The nanobody covered one face of alkylmercury lyase: a helix rich in charged side chains, the loop that follows it, and the strand beyond. All structures and binding changes described here came from computational prediction, and none was observed in an experiment.

Target sequence: MRITVLTVPDCPNAAVARDRVRAALAGRTAEVETVEVRDAAEAARWGMTGSPTVLLDGTDPFTRAGAEPSVSCRIYRHADGSADGAPSTDELRRVLGTG

Starting nanobody: QVQLVESGGGLVQAGGSLRLSCAASGRTLSNLYFGWYRQAPGKQRELVAAIYVAGSTVYGDFVKGRFTISRGNAKNTVYLQMNSLSVEDTAVYYCAAGDDRKFKLTVNGEKAYDYWGQGTQVTVSS

This is the structural model for those sequences.
Amino acid sequence: MRITVLTVPDCPNAAVARDRVRAALAGRTAEVETVEVRDAAEAARWGMTGSPTVLLDGTDPFTRAGAEPSVSCRIYRHADGSADGAPSTDELRRVLGTG
Amino acid sequence: QVQLVESGGGLVQAGGSLRLSCAASGRTLSNLYFGWYRQAPGKQRELVAAIYVAGSTVYGDFVKGRFTISRGNAKNTVYLQMNSLSVEDTAVYYCAAGDDRKFKLTVNGEKAYDYWGQGTQVTVSS
Repeated sequence: MRITVLTVPDCPNAAVARDRVRAALAGRTAEVETVEVRDAAEAARWGMTGSPTVLLDGTDPFTRAGAEPSVSCRIYRHADGSADGAPSTDELRRVLGTG
Repeated sequence: QVQLVESGGGLVQAGGSLRLSCAASGRTLSNLYFGWYRQAPGKQRELVAAIYVAGSTVYGDFVKGRFTISRGNAKNTVYLQMNSLSVEDTAVYYCAAGDDRKFKLTVNGEKAYDYWGQGTQVTVSS
């Protein structure tokens, strides 16, 4: 499994996204990479629909209907009613499944 | 380039508490994430707890809320508060650290940690 974290330069949620990916993977083996996406053309090529975007084997498991490539901040709404700038650790665990 | 020294281990009675400390020294400590691992005789080393750069934490299933990992304000020390200890917690406890800037092509698990301490013995008597 390959996990790709797409962010714009200096994204304030990049460290949060990396933290949660690591926490969701705890004890499991995966390849993880970070890709810095600088403009709308790169966002389209990589499939970034706001920063951060997390891809599992090239596919965004949190995609939203009508989402467009974007270098803007992305908001993730969580099951407990809260929202912030990255998928929650529990959401990541669910989509990563058991390895 | 990074050295880790554990302390705070020892003998404790079941139901008791210990606090382990891990002192980190070297360069570029602000980018490190930390883990505590333990190994009992004849068993595989297992994750106890980890704390990441932005403050997220994770615990092994056996912890069941009894242990808490934290990072000191100076950023160079990591703690493991262990409460309600039982004989099954007897093991050598190791501090480990990895560089968050090496996110690309990272293999998680023990291989995600580049630096390891020598370990501190925790013995829980009944």

Numbering runs sequentially along each chain, without an antibody scheme. At the start, the binder's CDR2 backbone hydrogen-bonded to target D19, while binder Y33, Y52 and D100 met target R22, and CDR3 ran alongside the target strand. Each step made replacements in the baseline, the best binder up to that point.

## Step 1: Positions 103 and 109

F103Y with G109L was expected to reduce affinity, and the starting design remained the baseline. In CDR3, F103 had rested against target E33 and T34, while G109 had only grazed target R28. The variant could not be placed reliably on the target, so no new contacts explained the loss.

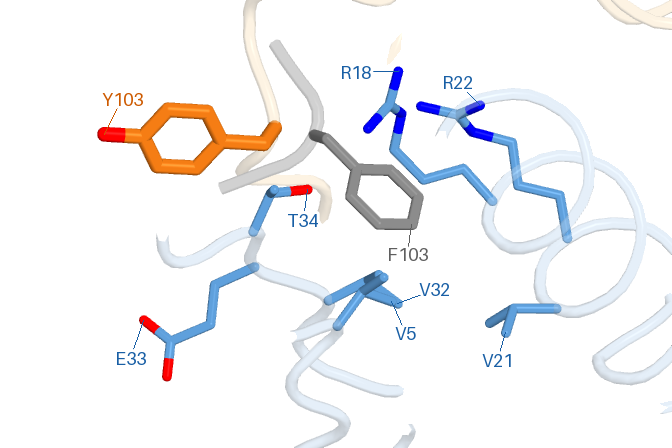
F103Y is shown with the old side chain in gray, the new one in orange, and target residues, including V32, E33 and T34, in blue. The close-ups each come from a single predicted structure, whose polar contacts are dashed; some don't hold up in repeat predictions, and the text doesn't count them.

## Step 2: Positions 52 and 102

Predicted affinity fell with Y52Q and K102Q, and neither was kept. Y52 in CDR2 had lain across target D19, R22 and A23, whereas K102 had no persistent contact. The variant's pose was uncertain, but losing the ring against the helix seemed the likelier cause.

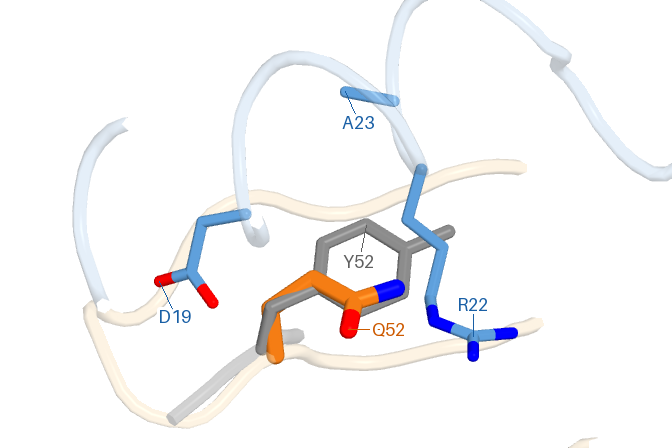
Y52Q is shown beside target D19, R22 and A23.

## Step 3: Positions 33 and 105

Y33D and L105F were expected to weaken binding, leaving the baseline unchanged. Y33 in CDR1 had leaned on target R22 and hydrogen-bonded to it, and L105 had paired its backbone with target V32. No dependable pose emerged. Aspartate complements arginine in charge but may have lacked tyrosine's reach.

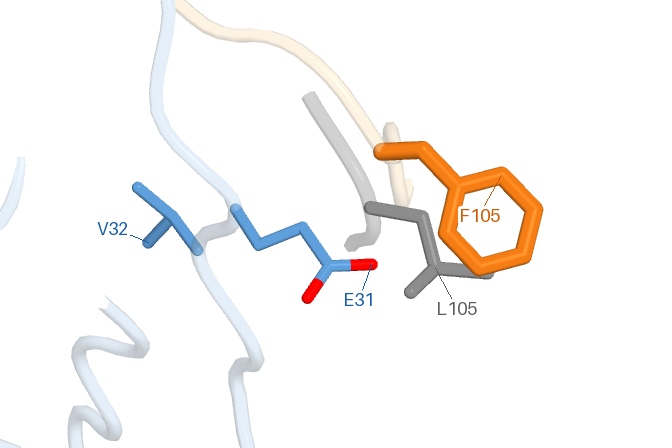
L105F appears with target E31 and V32.

## Step 4: Positions 100 and 109

Combining D100R with G109N lowered predicted affinity, and the pair was dropped. Binder D100 had formed salt bridges with target R18 and R22, while G109 had made little contact. The variant had no trustworthy pose, though an arginine facing these arginines would plausibly turn attraction into repulsion.

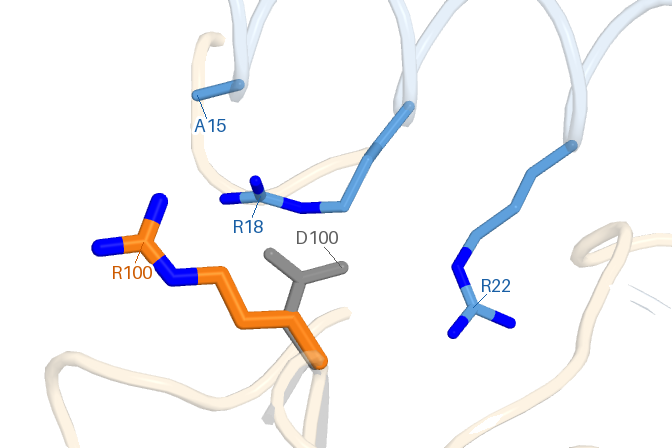
D100R is shown near target A15, R18 and R22, with the variant overlaid on the baseline pose.

## Step 5: Positions 56 and 105

S56T with L105Y was expected to enhance affinity greatly, and this design became the baseline. Like the serine before it, binder T56 touched target D19 and hydrogen-bonded to it through the backbone, but it added a side-chain hydrogen bond. Threonine's branching may have held the hydroxyl toward the carboxylate.

Binder Y105 preserved the backbone pairing with target V32 and now also packed against R22 and V32, spanning helix and strand. Binder V58 lost its contact with target A26. Either replacement, or both, could have produced the gain.

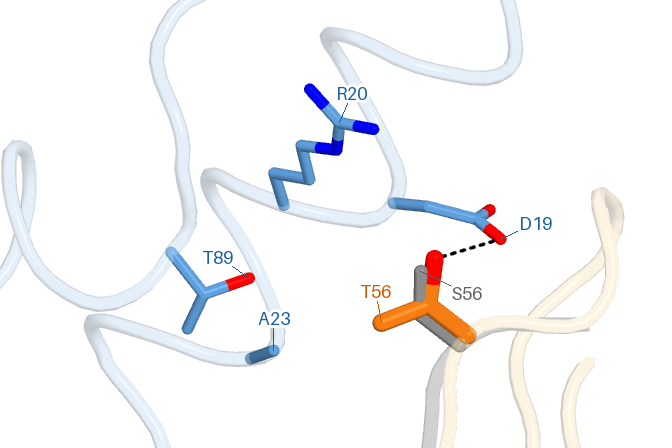
S56T is shown among target D19, R20, A23 and T89.

## Step 6: Positions 101 and 103

Predicted affinity rose with R101S and F103Q, and both were carried forward. In the baseline, binder F103 had paired its backbone with that of target T34. Q103 kept this pairing and made a further backbone hydrogen bond to T34, suggesting that the ring was dispensable. Neither residue at 101 touched the target steadily, although removing a positive charge beside binder D100 might have eased the approach to the target's arginines.

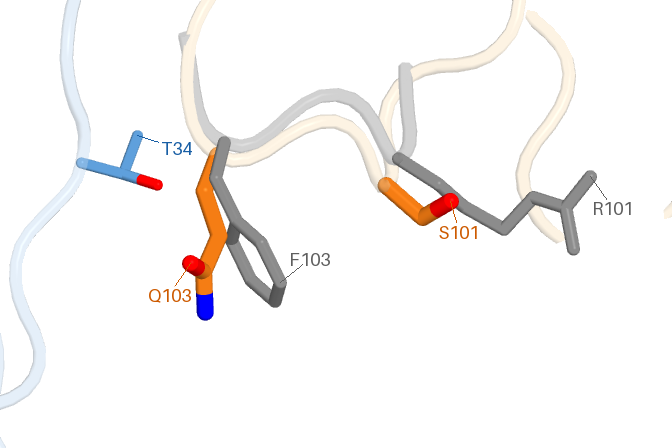
F103Q and R101S are drawn with target T34.

## Step 7: Positions 52 and 100

A large loss of affinity was predicted for Y52N with D100W, so the baseline stood. The pair removed both the binder's tyrosine on the helix and its carboxylate bridging target R18 and R22. No reliable pose was found, and the two effects could not be separated.

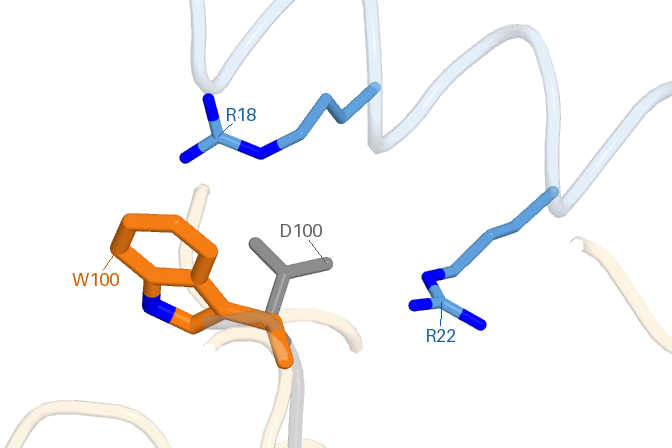
D100W is shown by target R18 and R22, with the variant superimposed on the baseline pose.

## Step 8: Positions 52 and 106

Y52W and T106L were expected to reduce affinity sharply and were discarded. Binder W52 covered target D19, R22 and A23 as tyrosine had, and L106 settled against target T29 and E31, which threonine had only brushed. Some packing was gained elsewhere, but target R22 lost its hydrogen bond with binder Y33 and its contact with Y105, and binder V58 left target A23. The larger ring may have disturbed the fit around R22.

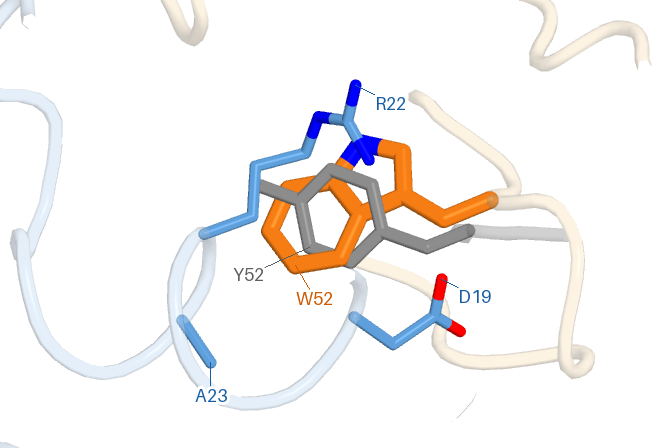
Y52W appears against target D19, R22 and A23.

## Step 9: Positions 33 and 56

With Y33R and T56S, modelled binding was far weaker, and the baseline was retained. Y33R put a positive charge where tyrosine had engaged target R22. T56S restored the serine that had earlier lacked a side-chain hydrogen bond to target D19. Both were plausible costs, but the pose was too uncertain to confirm either.

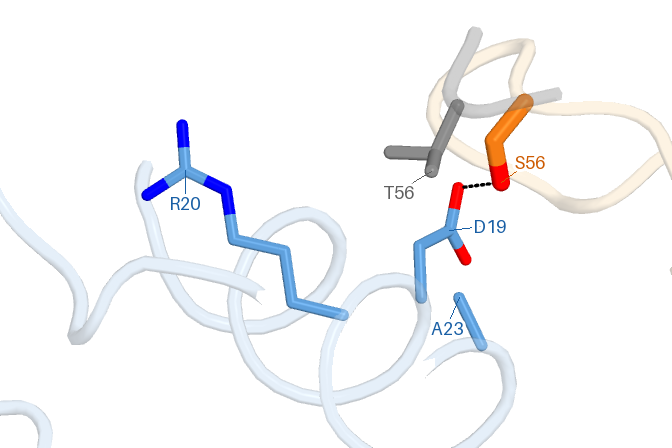
T56S is shown with target D19, R20 and A23.

## Step 10: Positions 52 and 105

Y52R with Y105E was expected to reduce affinity substantially and was not adopted. Both binder tyrosines had lain against target R22, with Y52 also covering A23 and Y105 covering V32. The variant could not be positioned with confidence. Flexible, charged side chains were probably poor substitutes for rings on these partly nonpolar surfaces.

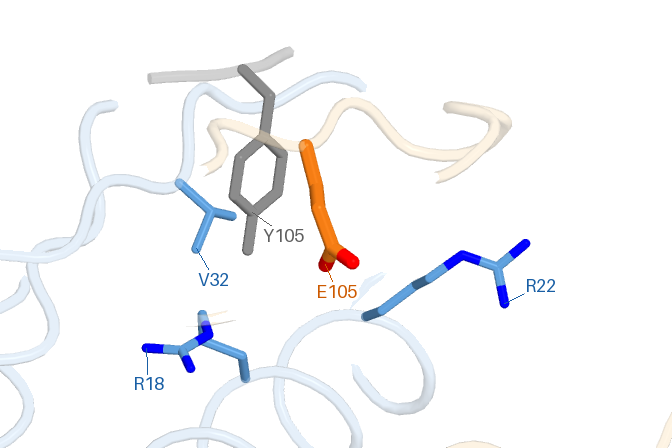
Y105E is drawn near target R18, R22 and V32.

## Step 11: Positions 33 and 100

Y33W and D100R brought a steep drop in predicted affinity, and neither was kept. The binder gave up the hydroxyl that had bonded to target R22 and the acid that had paired with R18 and R22. As in step 4, charge repulsion was a reasonable suspect, though no credible pose was available.

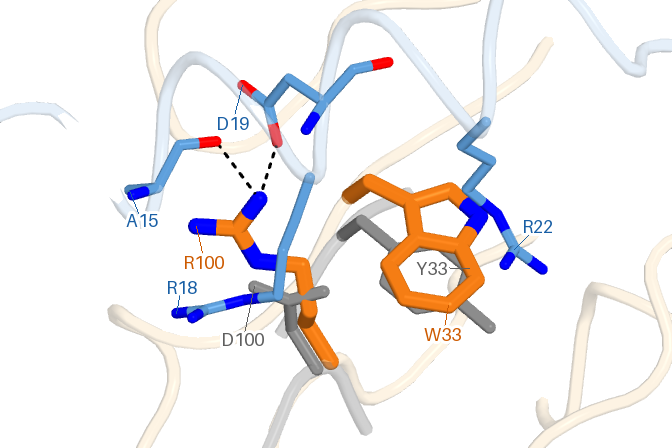
D100R and Y33W are shown with target A15, R18, D19 and R22.

## Step 12: Positions 106 and 108

T106K with N108D was expected to enhance affinity, and both entered the baseline. Binder N108 had rested against target T29, and D108 added a hydrogen bond there, consistent with a carboxylate being a good acceptor for threonine. K106, like T106, only skimmed target T29, A30 and E31. The new bond offered the clearer explanation, but neither replacement was tested alone.

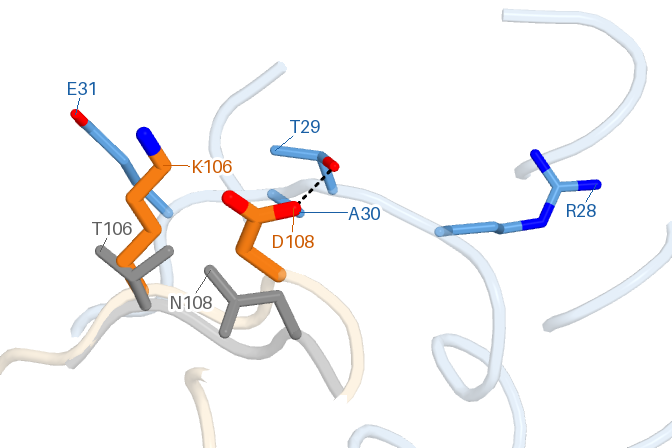
N108D and T106K appear alongside target R28, T29, A30 and E31.

## Step 13: Positions 56 and 108

Much lower affinity was predicted for T56L with D108N, so the baseline held. Binder L56 kept the backbone bond to target D19 and extended its packing to R20 and A23, but had no hydroxyl to offer. N108 lost the hydrogen bond to target T29 and scarcely reached it. The added nonpolar contact apparently could not make up for the lost polar bonds.

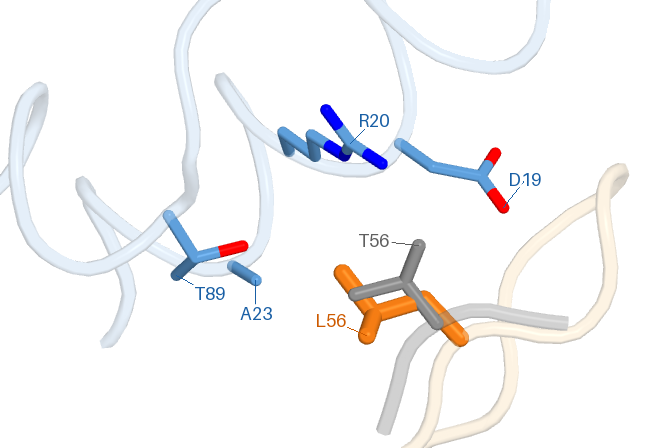
T56L is shown among target D19, R20, A23 and T89.

## Step 14: Positions 52 and 100

Y52K and D100T were expected to weaken binding greatly and were set aside. Lysine lacked the flat face that binder Y52 had presented to the helix, and neutral threonine could not reproduce the salt bridges to target R18 and R22. Without a reliable pose, these explanations remained inferences.

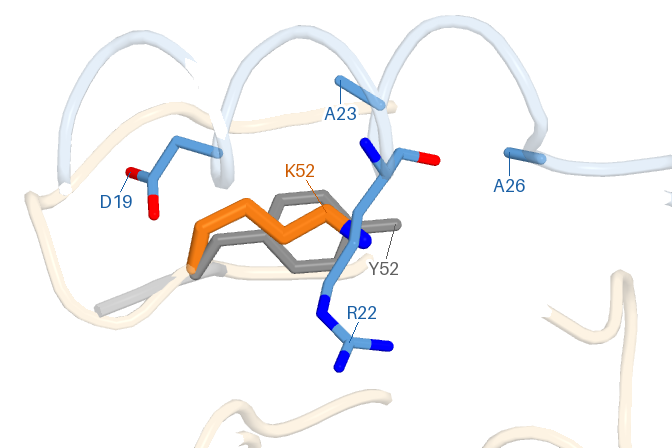
Y52K is shown near target D19, R22, A23 and A26, with the variant laid over the baseline pose.

## Step 15: Positions 33 and 55

For Y33R with G55Y, computed affinity fell far below the baseline, which stayed in place. Binder R33 still touched target R22, but a close approach of positive charges replaced the hydrogen bond. Y55 retained glycine's backbone bond to target D19. Binder D100 also came near the like-charged target D19, and D108 stopped packing against target T29. Electrostatic repulsion probably contributed.

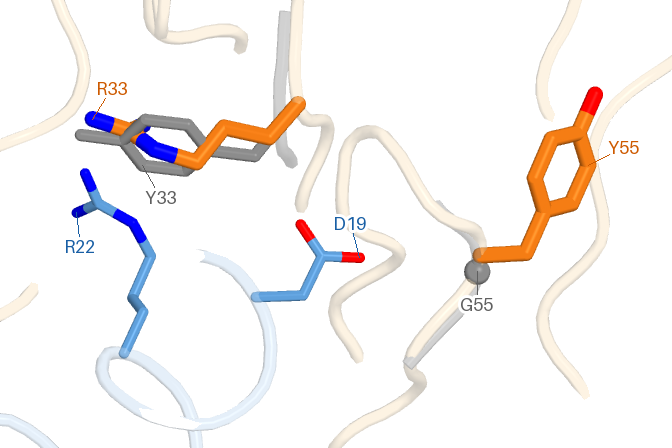
Y33R and G55Y are drawn with target D19 and R22.

## Step 16: Positions 52 and 107

Y52G with V107L was expected to reduce affinity markedly, and the pair was rejected. Binder G52 hardly reached the helix that tyrosine had covered. L107 kept valine's contact with target L25 and backbone bond with A30, and also reached R22 and V32.

Other gains included a hydrogen bond from binder Y105 to target R22. However, binder Y33 lost its bond to R22, A54 its packing against target D19, and Q103 its added bond to target T34. The missing ring seemed to outweigh the new contacts.

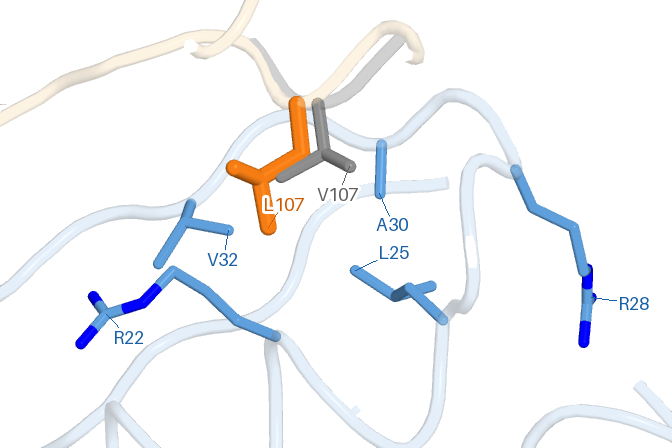
V107L is shown with target R22, L25, R28, A30 and V32.

## The resulting design

The best design was the baseline from step 12, carrying S56T, R101S, F103Q, L105Y, T106K and N108D. It was expected to bind far more strongly than the starting nanobody, and its interface was modelled with confidence.

Final nanobody: QVQLVESGGGLVQAGGSLRLSCAASGRTLSNLYFGWYRQAPGKQRELVAAIYVAGTTVYGDFVKGRFTISRGNAKNTVYLQMNSLSVEDTAVYYCAAGDDSKQKYKVDGEKAYDYWGQGTQVTVSS

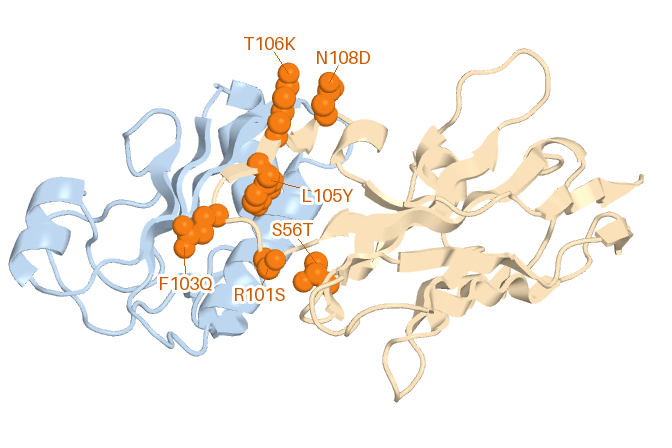
The whole final complex is shown with the target in pale blue, the binder in pale orange, and side chains that differ from the start as orange spheres.

## What the target favored

Because replacements came in pairs, preferences at single positions were inferred. On the helix, the predictions favored surrounding target R22 with binder tyrosines at 33, 52 and 105, and an aspartate at 100 that also reached target R18. Target D19 was held by the binder backbone from 53 to 56, with a threonine hydroxyl at 56 adding to the grip.

Along the strand, they favored backbone pairing of binder 103, 105 and 107 with target T34, V32 and A30, and an aspartate at 108 to bond with target T29. The changes to avoid were positive charge at binder 33 or 100, loss of the acid at 100, larger or smaller substitutes for Y33 and Y52, and extra packing gained at the expense of hydrogen bonds to target D19, R22 or T29.